User: This site on riboflavin kinase mixes greasy side chains with charged ones, so a binder has to cover a nonpolar surface without stranding the charges around it. How does this 64-residue minibinder approach that?

Target: MKRVLNLAGHPFSLNGRVTSGAGQGLELGFPTANLDIAPEQALPADGVYATWAYIDGKAFKSMTNVGKRPTFGGSQRTVEVYVLDYHSDLYGCELRIDIMARLRSEGRFDTVDKLKKQITEDIEQGRAILNSRGRN

Starting binder: QRRPREITVKYEGYTLTVPLSPGERALSADDQRLLIWFLYRYLRRRVERLLLRRRRRRRRRRRR

In silico complex, binder last:
Amino acid sequence: MKRVLNLAGHPFSLNGRVTSGAGQGLELGFPTANLDIAPEQALPADGVYATWAYIDGKAFKSMTNVGKRPTFGGSQRTVEVYVLDYHSDLYGCELRIDIMARLRSEGRFDTVDKLKKQITEDIEQGRAILNSRGRN
Amino acid sequence: QRRPREITVKYEGYTLTVPLSPGERALSADDQRLLIWFLYRYLRRRVERLLLRRRRRRRRRRRR
């Protein structure tokens, strides 16, 4: 969704606490910011989103993935956030995520080259949207 | 001086190594971390599906 307004004309927001922020042991490793979202909160459609993340009252540009993780009985919805220009551990932080635009649905990729091309487009589009729209 | 020509991400003993084009090597540090973040998520999802299928097969055998 390029711009999704709720009934009150505000951006769609998600609130949650980061349940993991551990490094991955990779040479270029970085923490994952998985949000624990209360089940009563409505989630938008699966996809990659340009978002603003609010941490301790301060706003940061971010990219958010809403997706599914397979479980034995089906699947569980997930919300994962990458906060741009943020280098501290997010574990245990409360985050508010304001959704500005949906960049795309989840995709399947036959090759790593196609995956990388799509990711590069996501980054470019996400930064352009966040630079032009600003937060409210 | 070293110039990384690839990214490696790991999850649950599985590895994905991805070559970088010259343009990808020229990305900012933050944009390279975004690329790594997406690649890691891609690997993790594939591995979690694989591991779940293996658990389901083992549980069926055990119940028989």

Reply: Mostly through its second helix. Binder Leu34, Trp37 and Phe38 gather around target Met63, while binder arginines pair with target Glu80. All structures and outcomes here are computed predictions, not measurements. Each variant changes the binder and is compared with the baseline, the best design so far.

User: What do Asp30 to Ser, Arg33 to Ser and Leu35 to Lys do, early in that helix?

Reply: Predicted affinity decreases sharply. The original residues touch target Asp85, Tyr82 and Ile119, respectively, and the variant has no reliable placement. Putting a charge against nonpolar Ile119 is one plausible cause.

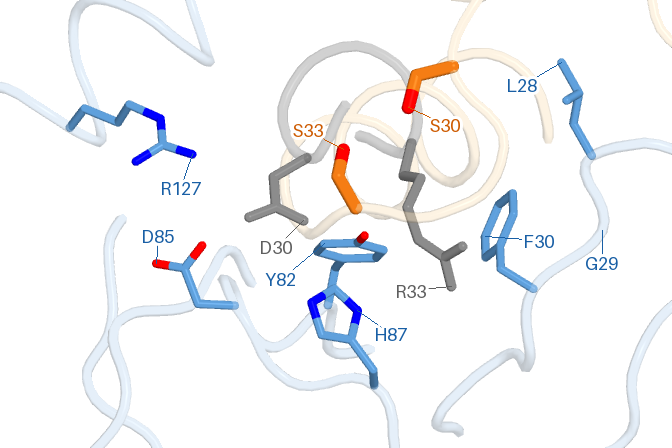
Asp30 to Ser and Arg33 to Ser, overlaid on the baseline pose near target Tyr82 and Asp85, with old side chains gray, new ones orange and target residues blue. Each close-up shows one of several predicted models, with close polar atoms joined by dashes; the description keeps to bonds found in a majority of the models.

User: And Leu20 to Ile in a loop, with helical Leu34 to Lys and Tyr42 to Asn?

Reply: This variant is predicted to bind far worse, with no dependable pose. Binder Leu34 normally nestles among target Met63, Tyr82, Leu84 and Ile123, where lysine would probably be costly to bury. Asparagine also offers target Leu115 less surface than tyrosine.

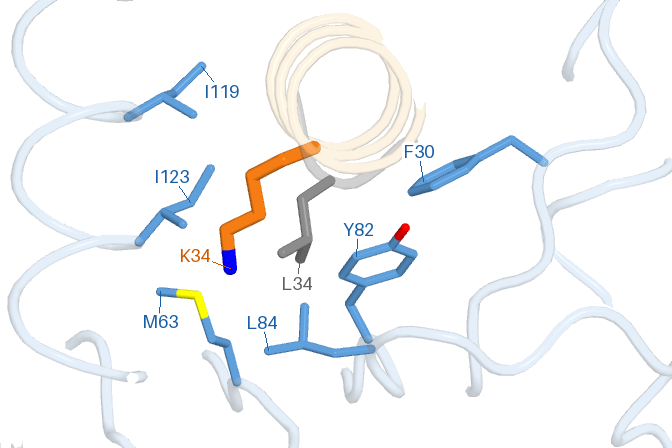
Leu34 to Lys among target Met63, Tyr82, Leu84 and Ile123.

User: Farther along the helix, what about Arg44 to Gln, Arg45 to Trp and Glu48 to Leu?

Reply: The combination underperforms in silico. Position 44 trades a salt bridge with target Glu80 for a hydrogen bond to target Gln24. The tryptophan and leucine meet target Pro70 and Arg69, but this packing apparently fails to repay the lost polar contacts.

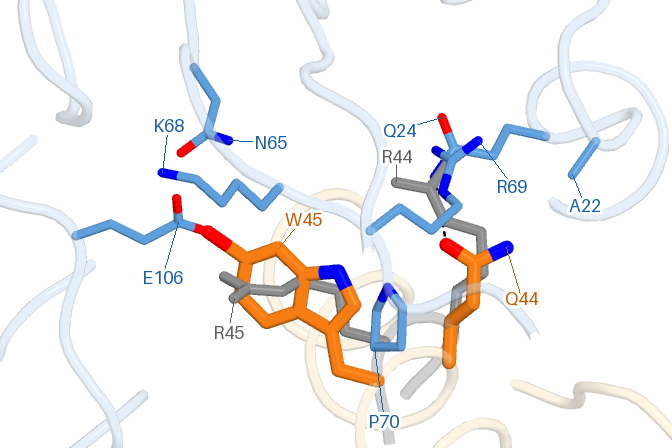
Arg45 to Trp and Arg44 to Gln near target Gln24 and Pro70.

User: How does Leu20 to Ile fare with helical Phe38 to Val and Arg49 to His?

Reply: Together they are predicted to be very harmful, leaving the pose uncertain. Binder Phe38 reaches target Val48, Met63 and Ile119, and binder Arg49 touches target Pro70. Valine, short and poor at forming helices, may fill the ring's place badly.

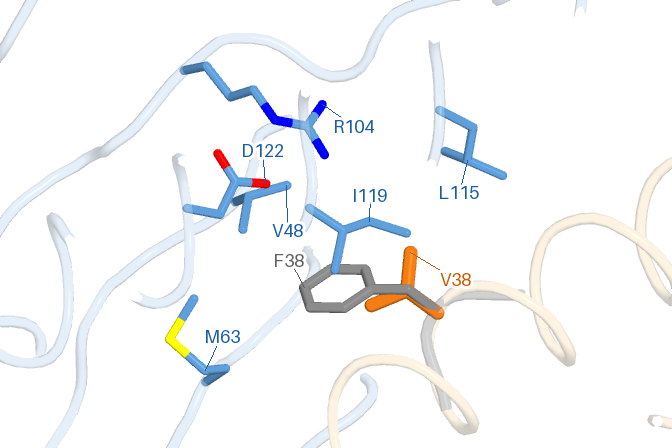
Phe38 to Val beside target Val48, Met63 and Ile119.

User: What about Leu16 to Met in the second strand, plus helical Trp37 to Val and Glu48 to Val?

Reply: Predicted affinity decreases steeply, and no convincing complex emerges. The broad ring of binder Trp37 spans target Phe30, Met63, Glu80, Val81 and Tyr82. Valine cannot cover that area, making this change the likeliest culprit.

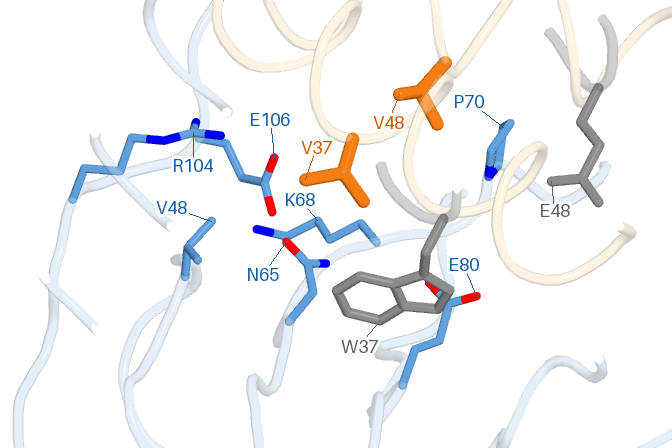
Trp37 to Val and Glu48 to Val, overlaid on the baseline pose near target Glu80 and Pro70.

User: And Lys10 to Arg in the first strand, with Tyr42 to Lys and Arg44 to Asn?

Reply: This set greatly underperforms in silico. In the baseline, these positions touch target Leu26, Leu115 and Glu80, respectively. The variant's pose is unresolved, but losing both aromatic packing and a salt bridge could explain the drop.

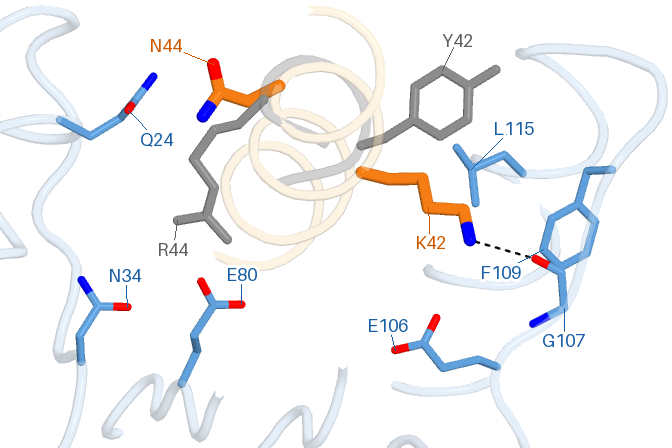
Tyr42 to Lys and Arg44 to Asn near target Leu115 and Glu80.

User: What follows from Ser21 to Ala in a loop, with Leu34 to Gly and Leu39 to Ala?

Reply: Much worse binding is predicted, without a trustworthy pose. The changes strip away side chains covering target Met63, Tyr82, Leu115 and Ile119, and glycine may also loosen the helix.

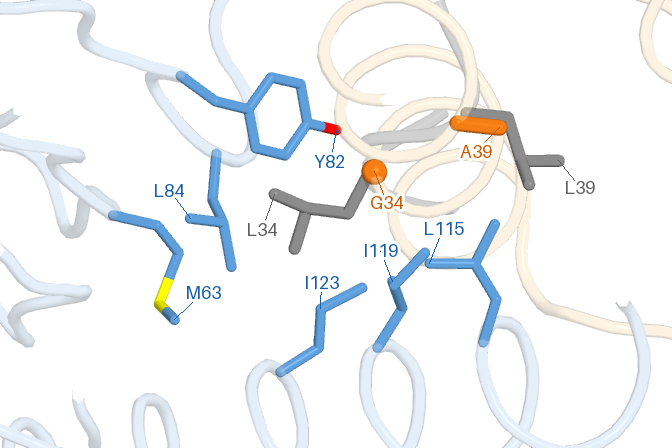
Leu34 to Gly and Leu39 to Ala near target Met63, Leu115 and Ile119.

User: How about Asp30 to Asn, Tyr40 to Leu and Arg45 to Tyr, all helical?

Reply: They are predicted to be harmful. Asparagine removes a like charge beside target Asp85, and the new tyrosine hydrogen-bonds to target Glu80. However, position 40 loses its hydrogen bond to target Gln24, and binder Val18 leaves target Val112 and Lys116, which may outweigh those gains.

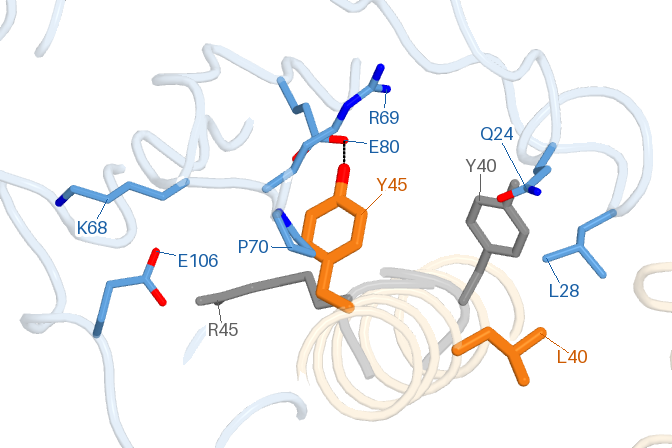
Arg45 to Tyr and Tyr40 to Leu near target Glu80, Gln24 and Leu28.

User: And helical Phe38 to Leu and Leu52 to Val, with Arg59 to Glu in the tail?

Reply: Predicted affinity decreases. Binder Leu38 keeps only target Ile119, binder Val52 retains the old partners, and the glutamate gives up arginine's contact with target Phe72. Binder Trp37 also loses some packing, so the cause is hard to assign.

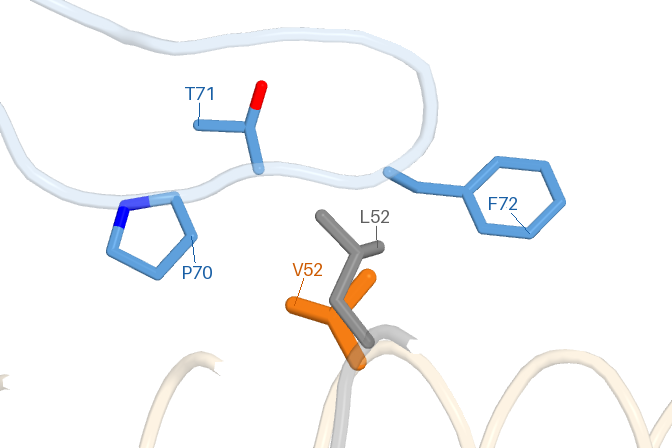
Leu52 to Val beside target Pro70, Thr71 and Phe72.

User: What do Leu16 to Tyr, Arg33 to Tyr and Arg41 to Met do?

Reply: The variant is predicted to bind far worse and finds no clear position. In mid-helix, binder Arg41 hydrogen-bonds to target Asn65 and pairs with target Glu80. Methionine replaces neither interaction, which probably contributes.

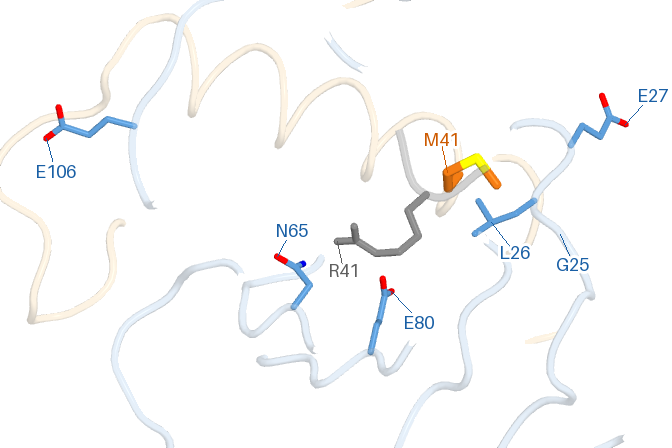
Arg41 to Met near target Asn65, Glu80 and Glu106.

User: What about Leu35 to Ala, Phe38 to Tyr and Arg41 to Ala?

Reply: These are predicted to be strongly harmful. With no credible pose, the reasons are inferred: the alanines remove side chains touching target Ile119 and Glu80, while tyrosine brings a hydroxyl toward nonpolar target Val48.

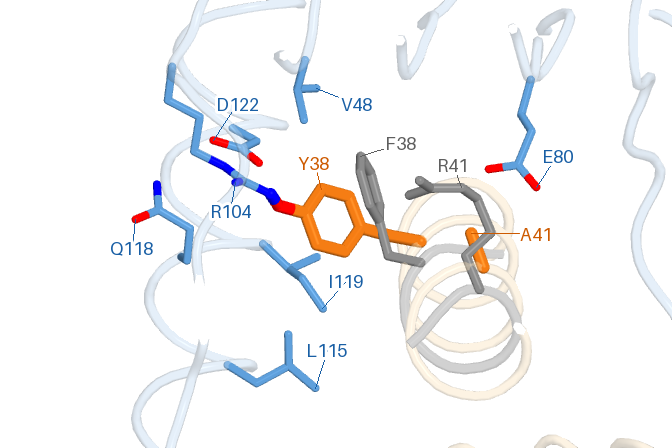
Phe38 to Tyr and Arg41 to Ala near target Val48, Ile119 and Glu80.

User: And Leu34 to Val and Leu35 to Met, with Arg57 to Gly late in the helix?

Reply: This variant outperforms the baseline in silico and replaces it. Valine still meets target Met63, Tyr82 and Ile123, while flexible methionine keeps target Ile119 and adds target Lys116. Position 57 has no stable contact either way. The nonpolar face may fit better, though no change is isolated.

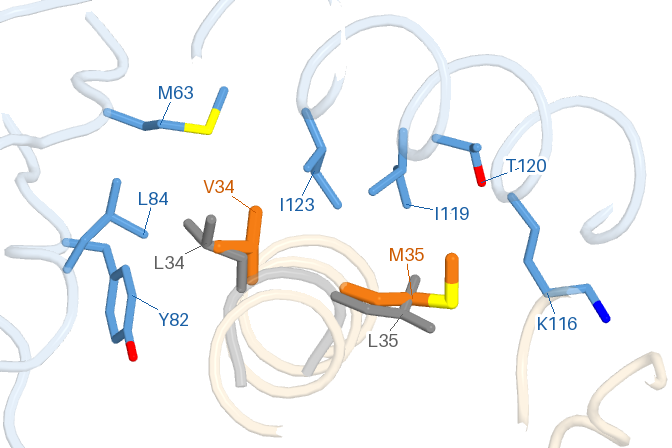
Leu34 to Val and Leu35 to Met near target Tyr82, Lys116 and Ile119.

User: From there, what about Asp30 to Glu, Val34 to Thr and Leu39 to Phe?

Reply: They are predicted to be harmless but bring no gain, so the baseline stays. Phenylalanine rests against target Leu115, Lys116 and Ile119, where leucine had only glancing contacts. Possibly offsetting that, position 30 loses a salt bridge to target Arg127, and the more polar threonine loses target Met63.

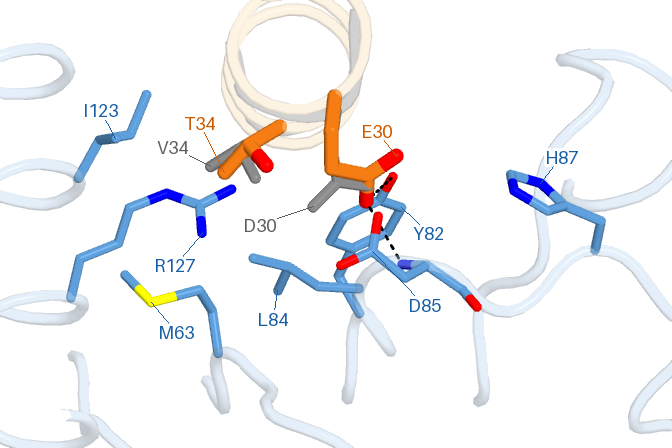
Asp30 to Glu and Val34 to Thr near target Met63, Tyr82 and Arg127.

User: How do Lys10 to Arg, Leu39 to Ile and Tyr40 to Met fare?

Reply: Predicted affinity is about level, and they are not kept. The arginine has no steady partner, isoleucine grazes the target as leucine did, and methionine gives up target Leu28. A salt bridge to target Glu106 passes from binder Arg45 to Arg41, perhaps an even trade.

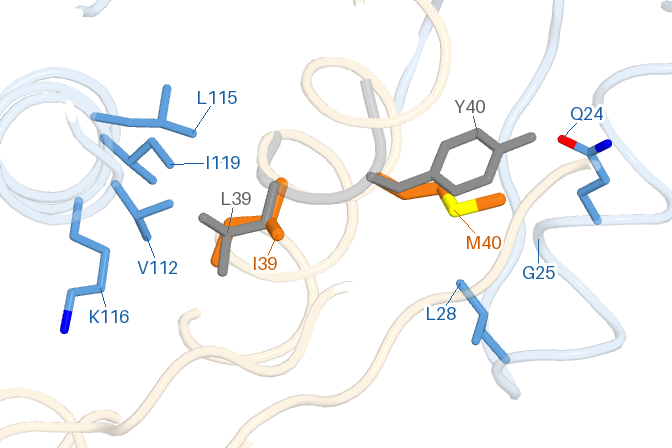
Tyr40 to Met and Leu39 to Ile near target Gln24, Leu28 and Leu115.

User: And Lys10 to Arg with Glu12 to Ala, in a loop, and Phe38 to Leu?

Reply: Predicted affinity increases, and all three enter the baseline. Binder Arg10 and Ala12 make no lasting target contact. Leucine keeps target Ile119 but loses Val48 and Met63, while binder Trp37 gains target Phe30, Thr64 and Asn65. Since the same leucine appeared in a variant that fared worse, any benefit seems to depend on context.

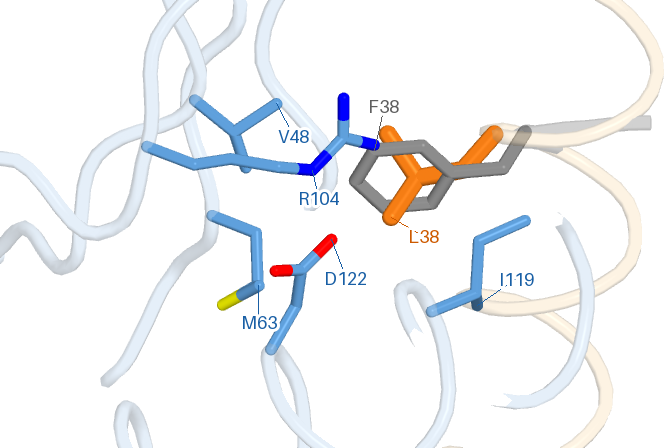
Phe38 to Leu beside target Val48, Met63 and Ile119.

User: What about Asp31 to Glu, Leu39 to Val and Arg55 to Lys along the helix?

Reply: The variant is predicted to bind about equally, leaving the baseline in place. Glutamate preserves the salt bridge to target Arg127, valine keeps target Leu115 but not Ile119, and lysine drops only a faint contact with target Phe72. Conserved chemistry probably explains the tolerance.

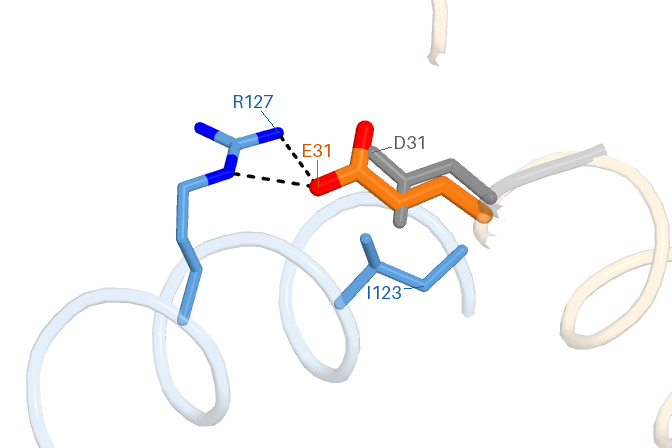
Asp31 to Glu beside target Ile123 and Arg127.

User: And Arg10 to Leu, Ser28 to Thr in a loop, and Tyr40 to Trp?

Reply: This set underperforms in silico. The leucine and threonine only brush the target. Tryptophan keeps target Leu28 and adds a hydrogen bond to target Glu27, but binder Arg44 loses its salt bridge to target Glu80. The larger ring may disturb neighboring polar contacts.

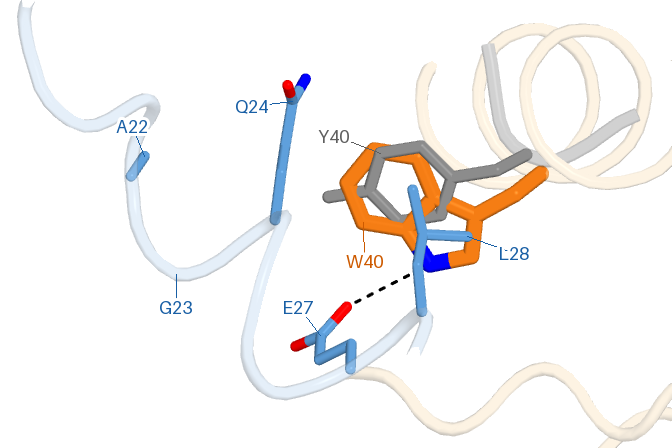
Tyr40 to Trp near target Gln24, Glu27 and Leu28.

User: What do Arg33 to Ser, Leu39 to Ile and Arg44 to Lys do?

Reply: Predicted affinity decreases greatly. Lysine still pairs with target Glu80, but isoleucine loses target Leu115 and serine lacks arginine's hydrogen bond to target His87. Binder Asp30 also loses hydrogen bonds to target Tyr82 and Asp85. Isoleucine was tolerated earlier, so this polar network is the stronger suspect.

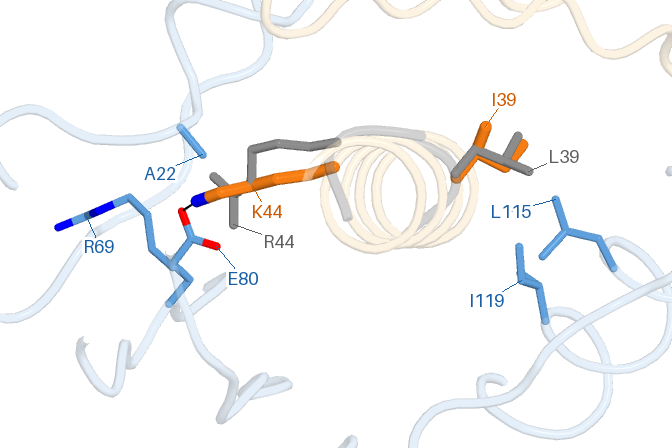
Arg44 to Lys and Leu39 to Ile near target Glu80, Leu115 and Ile119.

User: How about Leu16 to Phe, Leu39 to Lys and Tyr40 to Met?

Reply: They are predicted to be very harmful, with no reliable complex. Binder Leu39 lies against target Leu115 and Ile119, an unlikely home for a charge. Methionine at 40 was tolerated before, though a bulkier residue at 16 could contribute.

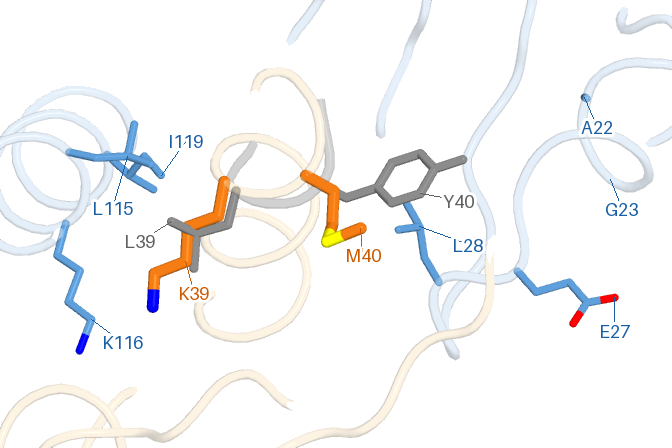
Leu39 to Lys and Tyr40 to Met near target Leu115, Ile119 and Leu28.

User: Which design comes out best overall?

Reply: The one carrying Lys10 to Arg, Glu12 to Ala, Leu34 to Val, Leu35 to Met, Phe38 to Leu and Arg57 to Gly. It is predicted to bind far better than the start, with a confidently modelled interface.

Final binder: QRRPREITVRYAGYTLTVPLSPGERALSADDQRVMIWLLYRYLRRRVERLLLRRRRGRRRRRRR

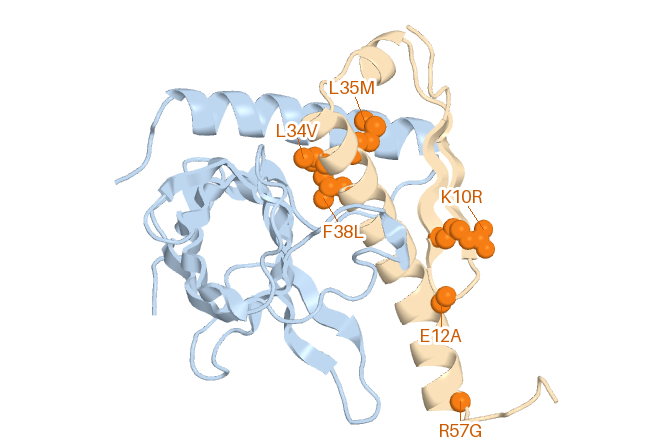
The final complex, with the target pale blue, the binder pale orange and side chains that differ from the start as orange spheres.

User: What does this target want from a binder?

Reply: The predictions favor a helix with a nonpolar face: tryptophan at 37 spreading across target Phe30, Met63 and Tyr82, and hydrophobic side chains at 34, 35, 38 and 39 covering target Leu115, Ile119 and Ile123, extended by binder Tyr42. Position 39 tolerates several nonpolar shapes.

Around that face, they favor binder Arg41, Arg44 and Arg45 toward target Glu80 and Glu106, an acid at 31 for target Arg127, and hydrogen bonds from binder Asp30 and Arg33 to target Tyr82 and His87.

They disfavor variants that put lysine on the nonpolar face, trim it to glycine or alanine, place valine at 37 or 38, or remove the arginines at 33, 41 or 44. Because the changes come in groups, each preference remains an inference.